Scientist: The binder covers a patch of ribosome-recycling factor made of strands, loops and neighboring stretches of helix, with exposed aromatic rings among polar side chains.

The target sequence is: MTKEIIKDAEERMKKAVEVFRQELAGMRANRATPALLDKVRVEAYGSEVPVNNVATIEVPDPRTLVIKPWDRSLIKAIERAINASDLGLNPTNDGQVIRLSIPPMTEERRRELVKVVAKRTEEQRVAIRNIRRDANEQIKKLEKDKAVSEDESKRAQDEVQKLTDKYIKEVDQLMAAKEKEIMEV

The starting design, a helical minibinder of 92 residues, is: GAEEELEELQKTPEYIKVMAEFVVAAQAIMAEFNYEEQEEIRREVRREFEEIMEELKSMEGRSIRAKIAVLRRRVARLLRRLRRKLRRKRAQ

Predicted complex (target, then binder):
Amino acid sequence: MTKEIIKDAEERMKKAVEVFRQELAGMRANRATPALLDKVRVEAYGSEVPVNNVATIEVPDPRTLVIKPWDRSLIKAIERAINASDLGLNPTNDGQVIRLSIPPMTEERRRELVKVVAKRTEEQRVAIRNIRRDANEQIKKLEKDKAVSEDESKRAQDEVQKLTDKYIKEVDQLMAAKEKEIMEV
Amino acid sequence: GAEEELEELQKTPEYIKVMAEFVVAAQAIMAEFNYEEQEEIRREVRREFEEIMEELKSMEGRSIRAKIAVLRRRVARLLRRLRRKLRRKRAQ
Repeated sequence: MTKEIIKDAEERMKKAVEVFRQELAGMRANRATPALLDKVRVEAYGSEVPVNNVATIEVPDPRTLVIKPWDRSLIKAIERAINASDLGLNPTNDGQVIRLSIPPMTEERRRELVKVVAKRTEEQRVAIRNIRRDANEQIKKLEKDKAVSEDESKRAQDEVQKLTDKYIKEVDQLMAAKEKEIMEV
Repeated sequence: GAEEELEELQKTPEYIKVMAEFVVAAQAIMAEFNYEEQEEIRREVRREFEEIMEELKSMEGRSIRAKIAVLRRRVARLLRRLRRKLRRKRAQ
């Protein structure tokens, strides 16, 4: 009975961390990375596929992405997909590859983004602690109903606390990595 | 010229079918590898398609059927190579 509560809590915490990871990855990078294109879908050969399924994405310098399609017939489709995206980037092509230039962030913009990341991190910590609270309430109800012993209840709550600490640490690590990325010039 | 013939080939249903099948199969294989390994595979696939496109351009004047046969053979060979990589990874 407590094992199911603990398992559910962990799955909810994992999902919260994964949503947060994706949210941070979607924040405009300070430098060119292939991850900027993760959400860009291209119509290729009758289906929509991620850009990296049909092209190599390279970073020849910190401000440039180069997209090298496997099949040059996809150049216009990839360009259209990038233009239709909300990245605000202007692709150019030479008939063989597509180039994207990433404008640098100002110092003012960097400080602003760090504040946004810090706020979202705290909100995510709160979300994880709320999952802990829900799990502990369920465990205490089982104890009150005498479905588990006081010792079993305490051990289960300790396990939930360990999960909470683990996933808050992951949230903190994601925040630290993103702040480092933002502060790089 | 050779470029125009390649562009016309790429519009054919036969070409599109071969490439659609390749993309699906390659994606399934790449999903078994980590990000760094996937990037290495993507570079290899790109190099192979550069060679394939040059071979198809060298076939200027040949029938669409002949060019599709070459494409199908080269794509199948590439897929077999990728599947061997997966088998070696799984054996570790």

Colleague: Every structure and binding effect here is inferred by computation, not observed. Each mutant is built on the running best and compared with it.

Scientist: Binder R46, on helix 3, rests against target T56. True or false: compared with the start, R46L changes predicted binding very little.

Colleague: False; predicted binding improves greatly, and this becomes the running best. L46 keeps that contact and adds target K68 and W70. Leucine probably suits the indole ring and the lysine's carbon chain, without bringing a positive charge near the lysine.

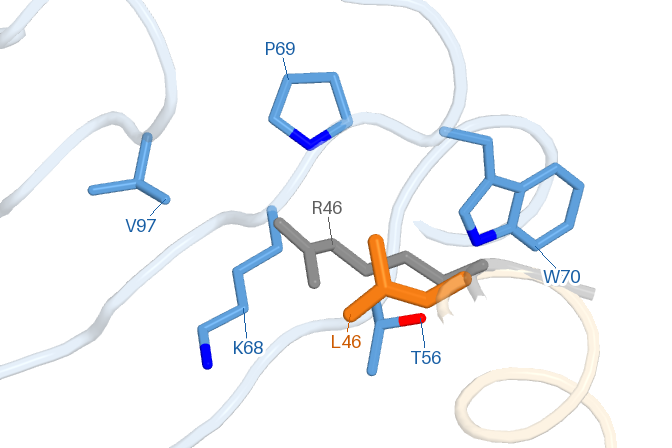
R46L is shown with the old side chain gray, the new one orange, and target T56, K68, P69, W70 and V97 blue. Throughout, dashed lines are the polar contacts of just the one model drawn; only those that persist from model to model count as bonds in the text.

Scientist: Binder I16 touches target Y45, Q27 hydrogen-bonds to target N53, E51 has no steady partner, and M53 meets target D71. Tell me what I16K, Q27P, E51R and M53Y together do to affinity.

Colleague: They leave predicted affinity about unchanged, and none is kept. Y53 hydrogen-bonds to target D71, P27 touches target N53 without the hydrogen bond, K16 only grazes target Y45, and R51 stays unengaged. Gains and losses may cancel.

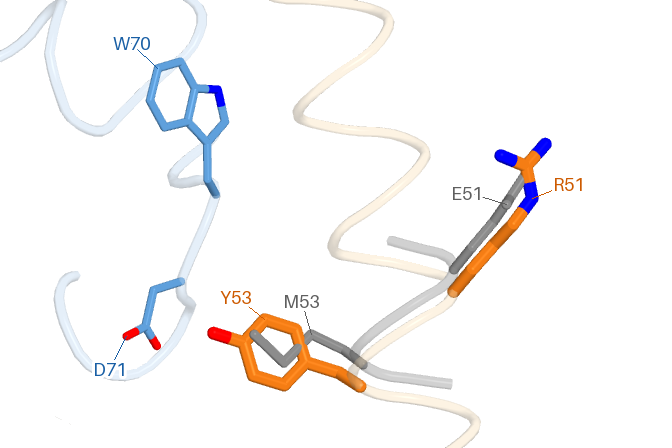
M53Y and E51R are shown with target W70 and D71.

Scientist: Say we put in I16K alone, replacing the helix 2 isoleucine against target Y45. Gain, loss, or no real change in binding?

Colleague: No real change is predicted, so the running best stands. K16 still lies against the ring, suggesting that lysine's carbon chain can stand in for isoleucine.

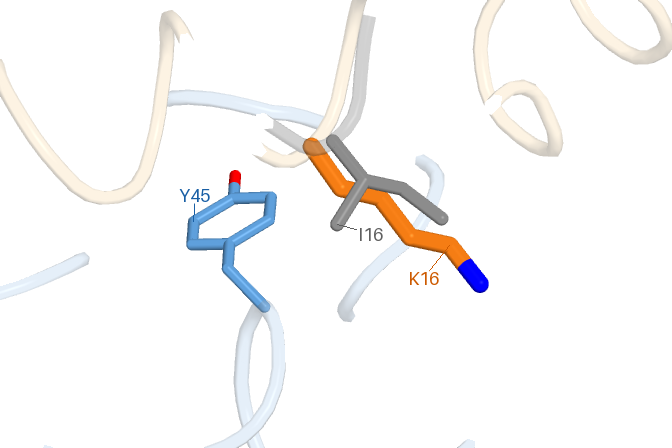
I16K is shown with target Y45.

Scientist: Binder Y15, on helix 2, leans on target D71 and hydrogen-bonds to it. True or false: Y15R changes binding very little.

Colleague: False; predicted binding deteriorates, and tyrosine stays. R15 forms a salt bridge with target D71, but binder Q10 and M53 lose their contacts with that aspartate, and binder Q27 loses its hydrogen bond. A charge pair apparently cannot replace the arrangement around the ring.

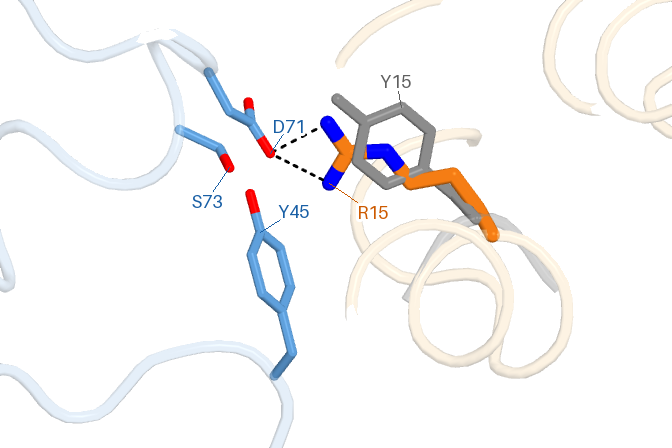
Y15R is shown with target Y45, D71 and S73.

Scientist: Binder Q10, on helix 1, hydrogen-bonds to target D71 and touches target S73. Tell me what Q10L does to affinity.

Colleague: It lowers predicted affinity and is dropped. L10 still touches target S73 but cannot make the hydrogen bond. Binder M53 loses its contact and Q27 its hydrogen bond, while binder E3 and E7 engage target R72. In this background, the losses seem to outweigh the gains.

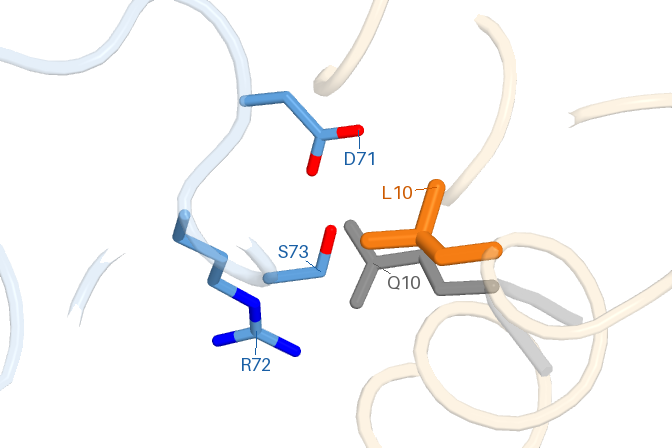
Q10L is shown with target D71, R72 and S73.

Scientist: Binder A20 grazes target Y45, and K57 sits near the like charge of target R72. Binder R42 hydrogen-bonds to target N52 and T56 and touches W70, while L46 meets target T56, K68 and W70. Say we combine A20W, R42H, L46T and K57W. Gain, loss, or no real change?

Colleague: A large predicted loss, so none is kept. W20 spreads over target Y45, S47 and V49, H42 retains arginine's partners, and W57 has no steady contact. T46 hydrogen-bonds to target T56 but gives up K68 and W70. That lost packing is a plausible cause, though no mutation is isolated.

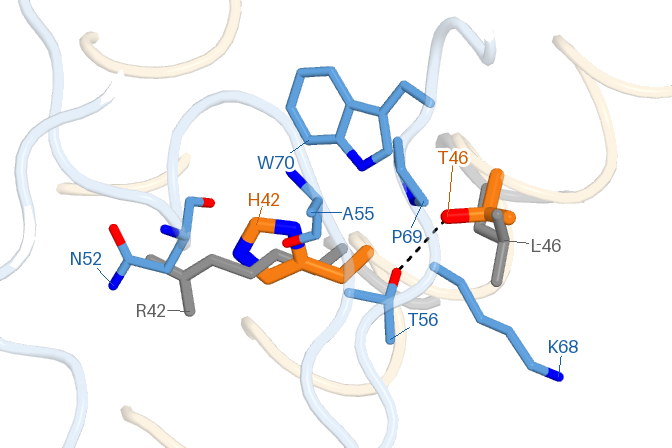
R42H and L46T are shown with target N52, A55, T56, K68, P69 and W70.

Scientist: Binder Q27, on helix 2, touches and hydrogen-bonds to target N53. True or false: compared with the running best, Q27A changes binding very little.

Colleague: False, though narrowly; predicted binding improves slightly, and Q27A is carried forward. A27 hardly reaches target N53. The contacts don't explain the gain, but perhaps the hydrogen bond never repaid the cost of fixing a flexible side chain in place.

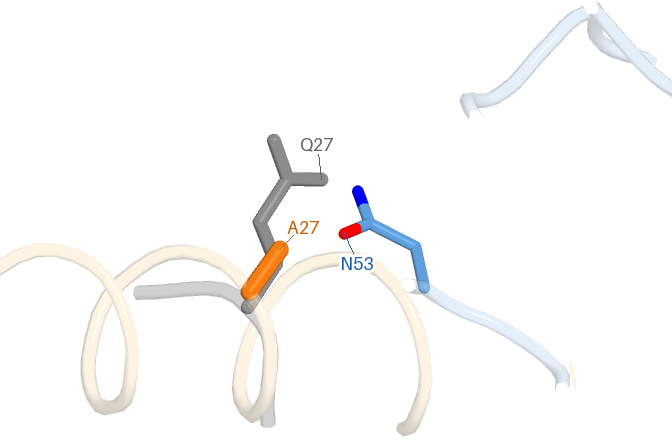
Q27A is shown with target N53.

Scientist: With A27 in place, binder I16 still rests on target Y45. Tell me what I16K does to affinity now.

Colleague: It leaves computed affinity essentially unchanged and is not adopted. K16 maintains the ring contact, while binder L46 slips off target T56. Either side chain seems to serve.

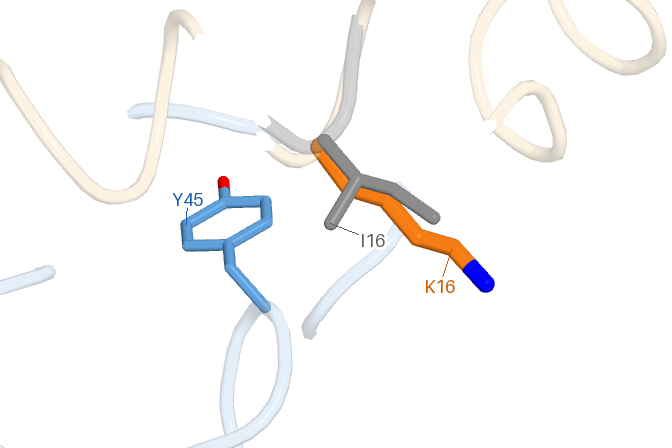
I16K is shown beside target Y45.

Scientist: Binder R42, on helix 3, lies against target N52, T56 and W70, with backbone-mediated hydrogen bonds to the first two. Say we engineer in R42L. Gain, loss, or no real change?

Colleague: A large loss in predicted binding, so arginine stays. The binder can no longer be placed reliably, leaving no new contacts to read. Leucine's side chain cannot hydrogen-bond, which may matter beside the target's exposed backbone.

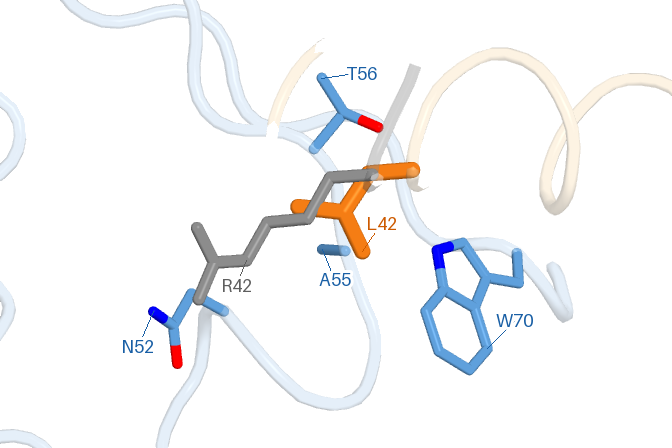
R42L is shown with target N52, A55, T56 and W70.

Scientist: Binder M19 touches target Y45, V23 meets target Y45 and V54, M30 brushes target N52, N53 and W70, and L46 sits against target T56, K68 and W70. True or false: M19Y, V23N, M30L and L46H together change binding very little.

Colleague: False; predicted binding deteriorates sharply, and all are dropped. The modelled complex is too uncertain to assign contacts. Making binder positions 23 and 46 more polar may spoil hydrophobic packing, but the blame cannot be apportioned.

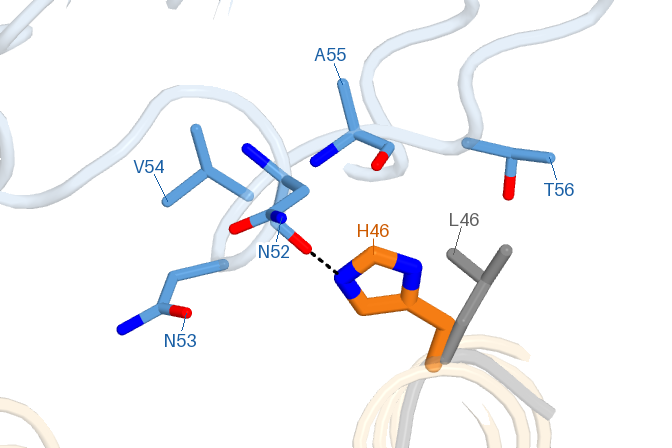
L46H is shown with target N52, N53, V54, A55 and T56, with the old binder laid onto the new pose.

Scientist: Binder Q10 contacts target D71 and S73, and F22 rests on target W70. Binder A20 and Y35 just brush target Y45 and P34, respectively. Tell me what Q10P, A20W, F22W and Y35A do to affinity.

Colleague: They leave it about the same in the predictions, so the running best holds. W20 covers target Y45, S47 and V49, and W22 stays on target W70. P10 keeps only target S73, and A35 has no steady partner. Added packing may offset the lost hydrogen bond.

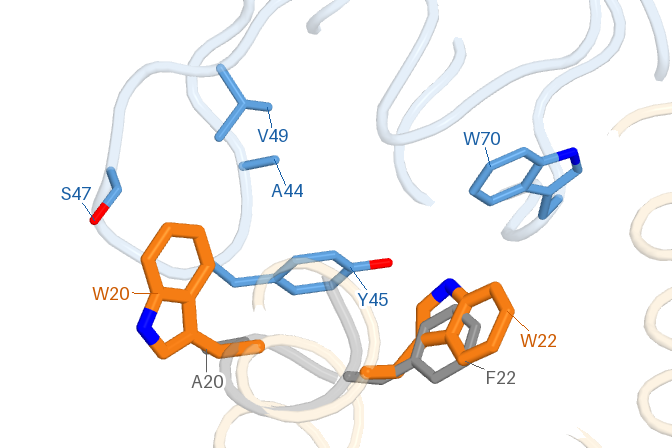
A20W and F22W are shown with target A44, Y45, S47, V49 and W70.

Scientist: Binder I16 lies on target Y45, which A20 grazes. On helix 3, binder E39 scarcely reaches target I57, and E54 has no steady contact. Say we introduce I16K, A20L, E39Q and E54A. Gain, loss, or no real change?

Colleague: A slight predicted gain, and all four enter the running best. K16 keeps target Y45, L20 reaches target S47, Q39 hydrogen-bonds to the backbone of target I57, and A54 remains unengaged. Binder R43 also gains a salt bridge with target E58. Since I16K alone is neutral, the others probably contribute, but none can be singled out.

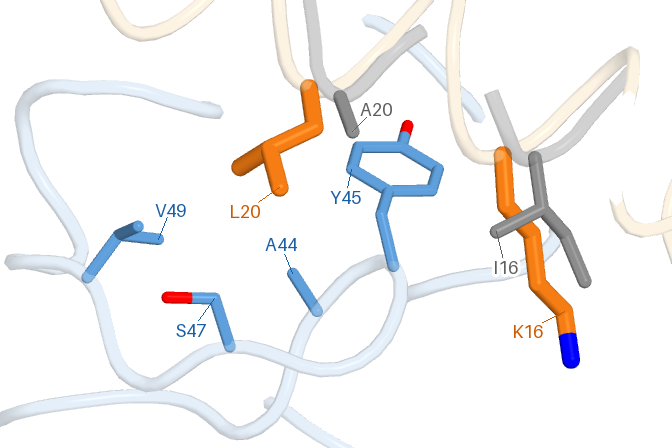
A20L and I16K are shown with target A44, Y45, S47 and V49.

Scientist: Binder K16, Y35 and V45 now touch target Y45, P34 and W70, respectively, and binder R42 holds target N52, T56 and W70. True or false: K16F, Y35R, R42S and V45M together change binding very little.

Colleague: True, as predicted, and none is kept. F16 and M45 retain their aromatic partners, and R35 forms a salt bridge with target D38. S42 hydrogen-bonds to target T56 and the backbone of A55. Serine may thus fill a polar role that leucine cannot, although the accompanying mutations could mask a cost.

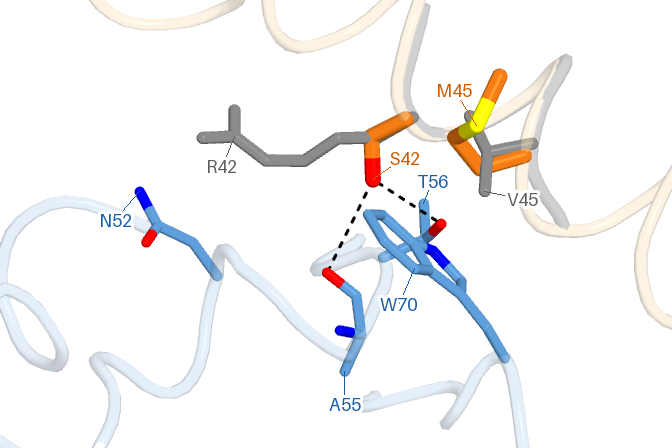
R42S and V45M are shown with target N52, A55, T56 and W70.

Scientist: Binder Y15 hydrogen-bonds to target D71, M30 skims target N52, N53 and W70, Y35 touches target P34, and V45 meets target W70. Tell me what Y15H, M30Y, Y35M and V45L do to affinity.

Colleague: They lower predicted affinity greatly and are discarded. Y30 hydrogen-bonds to target N52 and N53, and L45 keeps target W70, but H15 only grazes target Y45 and D71, and M35 loses contact. Binder V23, R42 and M53 also shed packing. Losing the tyrosine at 15 may contribute, as Y15R suggests.

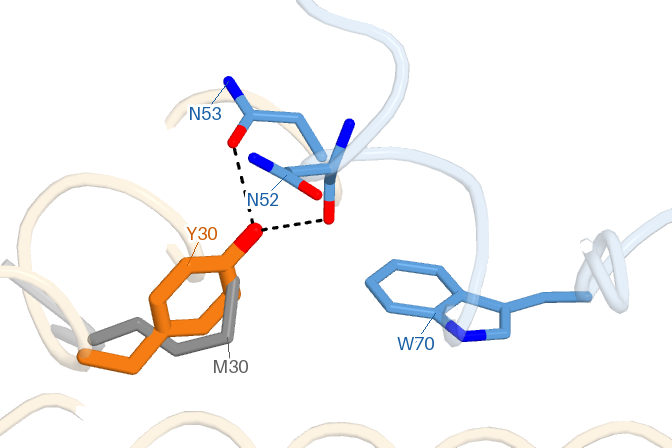
M30Y is shown with target N52, N53 and W70.

Scientist: Binder Q39 hydrogen-bonds to the backbone of target I57. Say we make Q39M. Gain, loss, or no real change?

Colleague: No real change in modelled binding, so glutamine stays. M39 merely brushes target I57, which suggests that the hydrogen bond adds little.

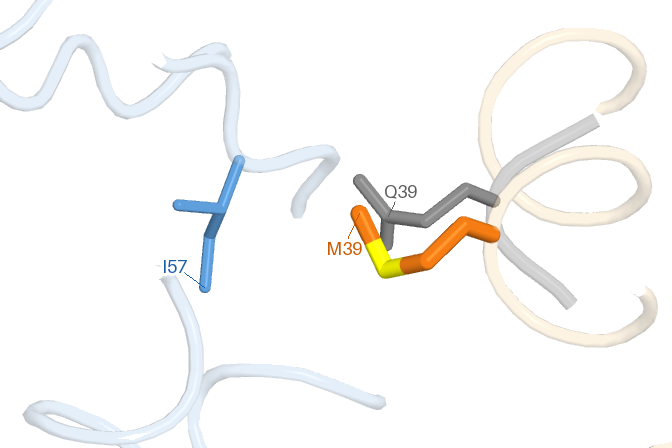
Q39M is shown with target I57.

Scientist: Binder Q10 still hydrogen-bonds to target D71 and touches target S73. True or false: on this running best, Q10L changes binding very little.

Colleague: True in this prediction, and glutamine remains. L10 keeps target S73, binder M53 leaves target D71, and binder E3 and E7 form salt bridges with target R72. These may compensate, but similar contacts accompany the earlier Q10L loss, so the difference is not clearly explained.

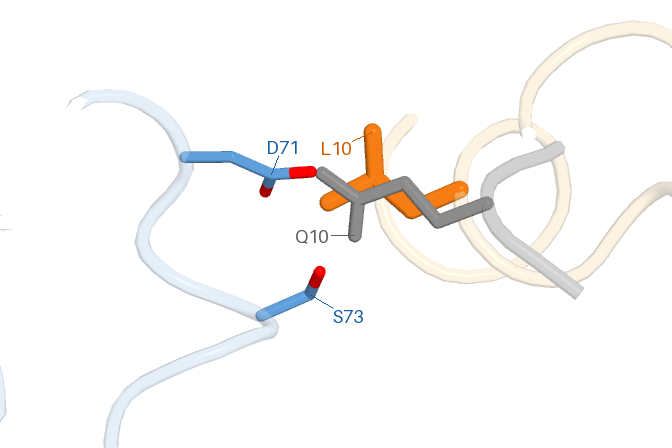
Q10L is shown with target D71 and S73.

Scientist: Binder M30 skims target N52, N53 and W70, F49 rests on target W70, M53 touches target D71, and R87, on helix 4, has no steady contact. Tell me what M30L, F49M, M53Q and R87A do to affinity.

Colleague: They leave expected affinity about unchanged and are not kept. M49 still lies on target W70, which L30 grazes, Q53 hardly reaches target D71, and A87 stays unengaged. Methionine may supply enough nonpolar surface to replace the ring.

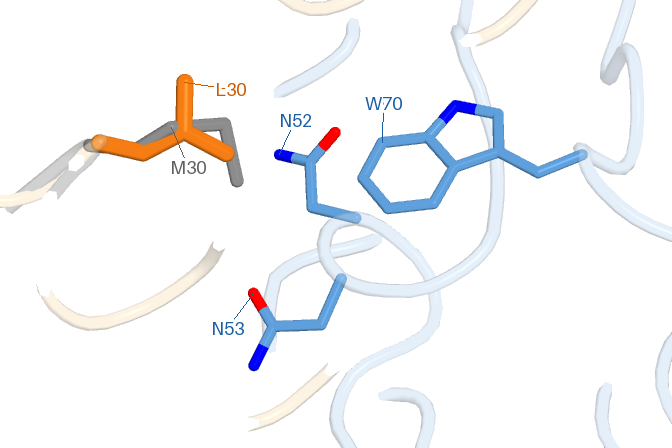
M30L is shown with target N52, N53 and W70.

Scientist: Which design ranks highest overall?

Colleague: The one carrying I16K, A20L, Q27A, E39Q, R46L and E54A. It is predicted to bind far better than the start, with a confidently modelled interface.

Its sequence is: GAEEELEELQKTPEYKKVMLEFVVAAAAIMAEFNYEEQQEIRREVLREFEEIMAELKSMEGRSIRAKIAVLRRRVARLLRRLRRKLRRKRAQ

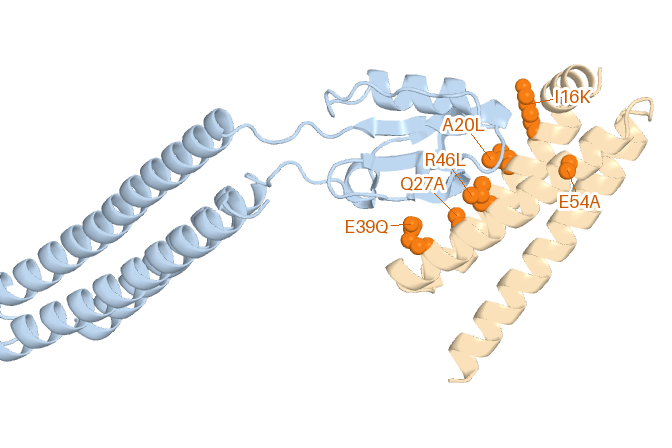
The final complex is shown with the target pale blue, the binder pale orange, and side chains that differ from the start as orange spheres.

Scientist: What does this target want from a binder?

Colleague: The predictions favor nonpolar packing around target W70, from binder F22, V45, F49 and especially L46, the clearest single gain. Binder M19 and V23 cover target Y45, and position 16 accepts isoleucine or lysine. Beside target D71, they favor tyrosine at 15, while glutamine at 10 matters in some backgrounds. Position 42 appears to need hydrogen bonding toward the target backbone, from arginine or possibly serine, and alanine is slightly preferred to glutamine at 27.

They argue against leucine at 42, arginine at 15 or 46 and, less certainly, other polar residues at 46. An added salt bridge or hydrogen bond does not by itself ensure stronger predicted binding.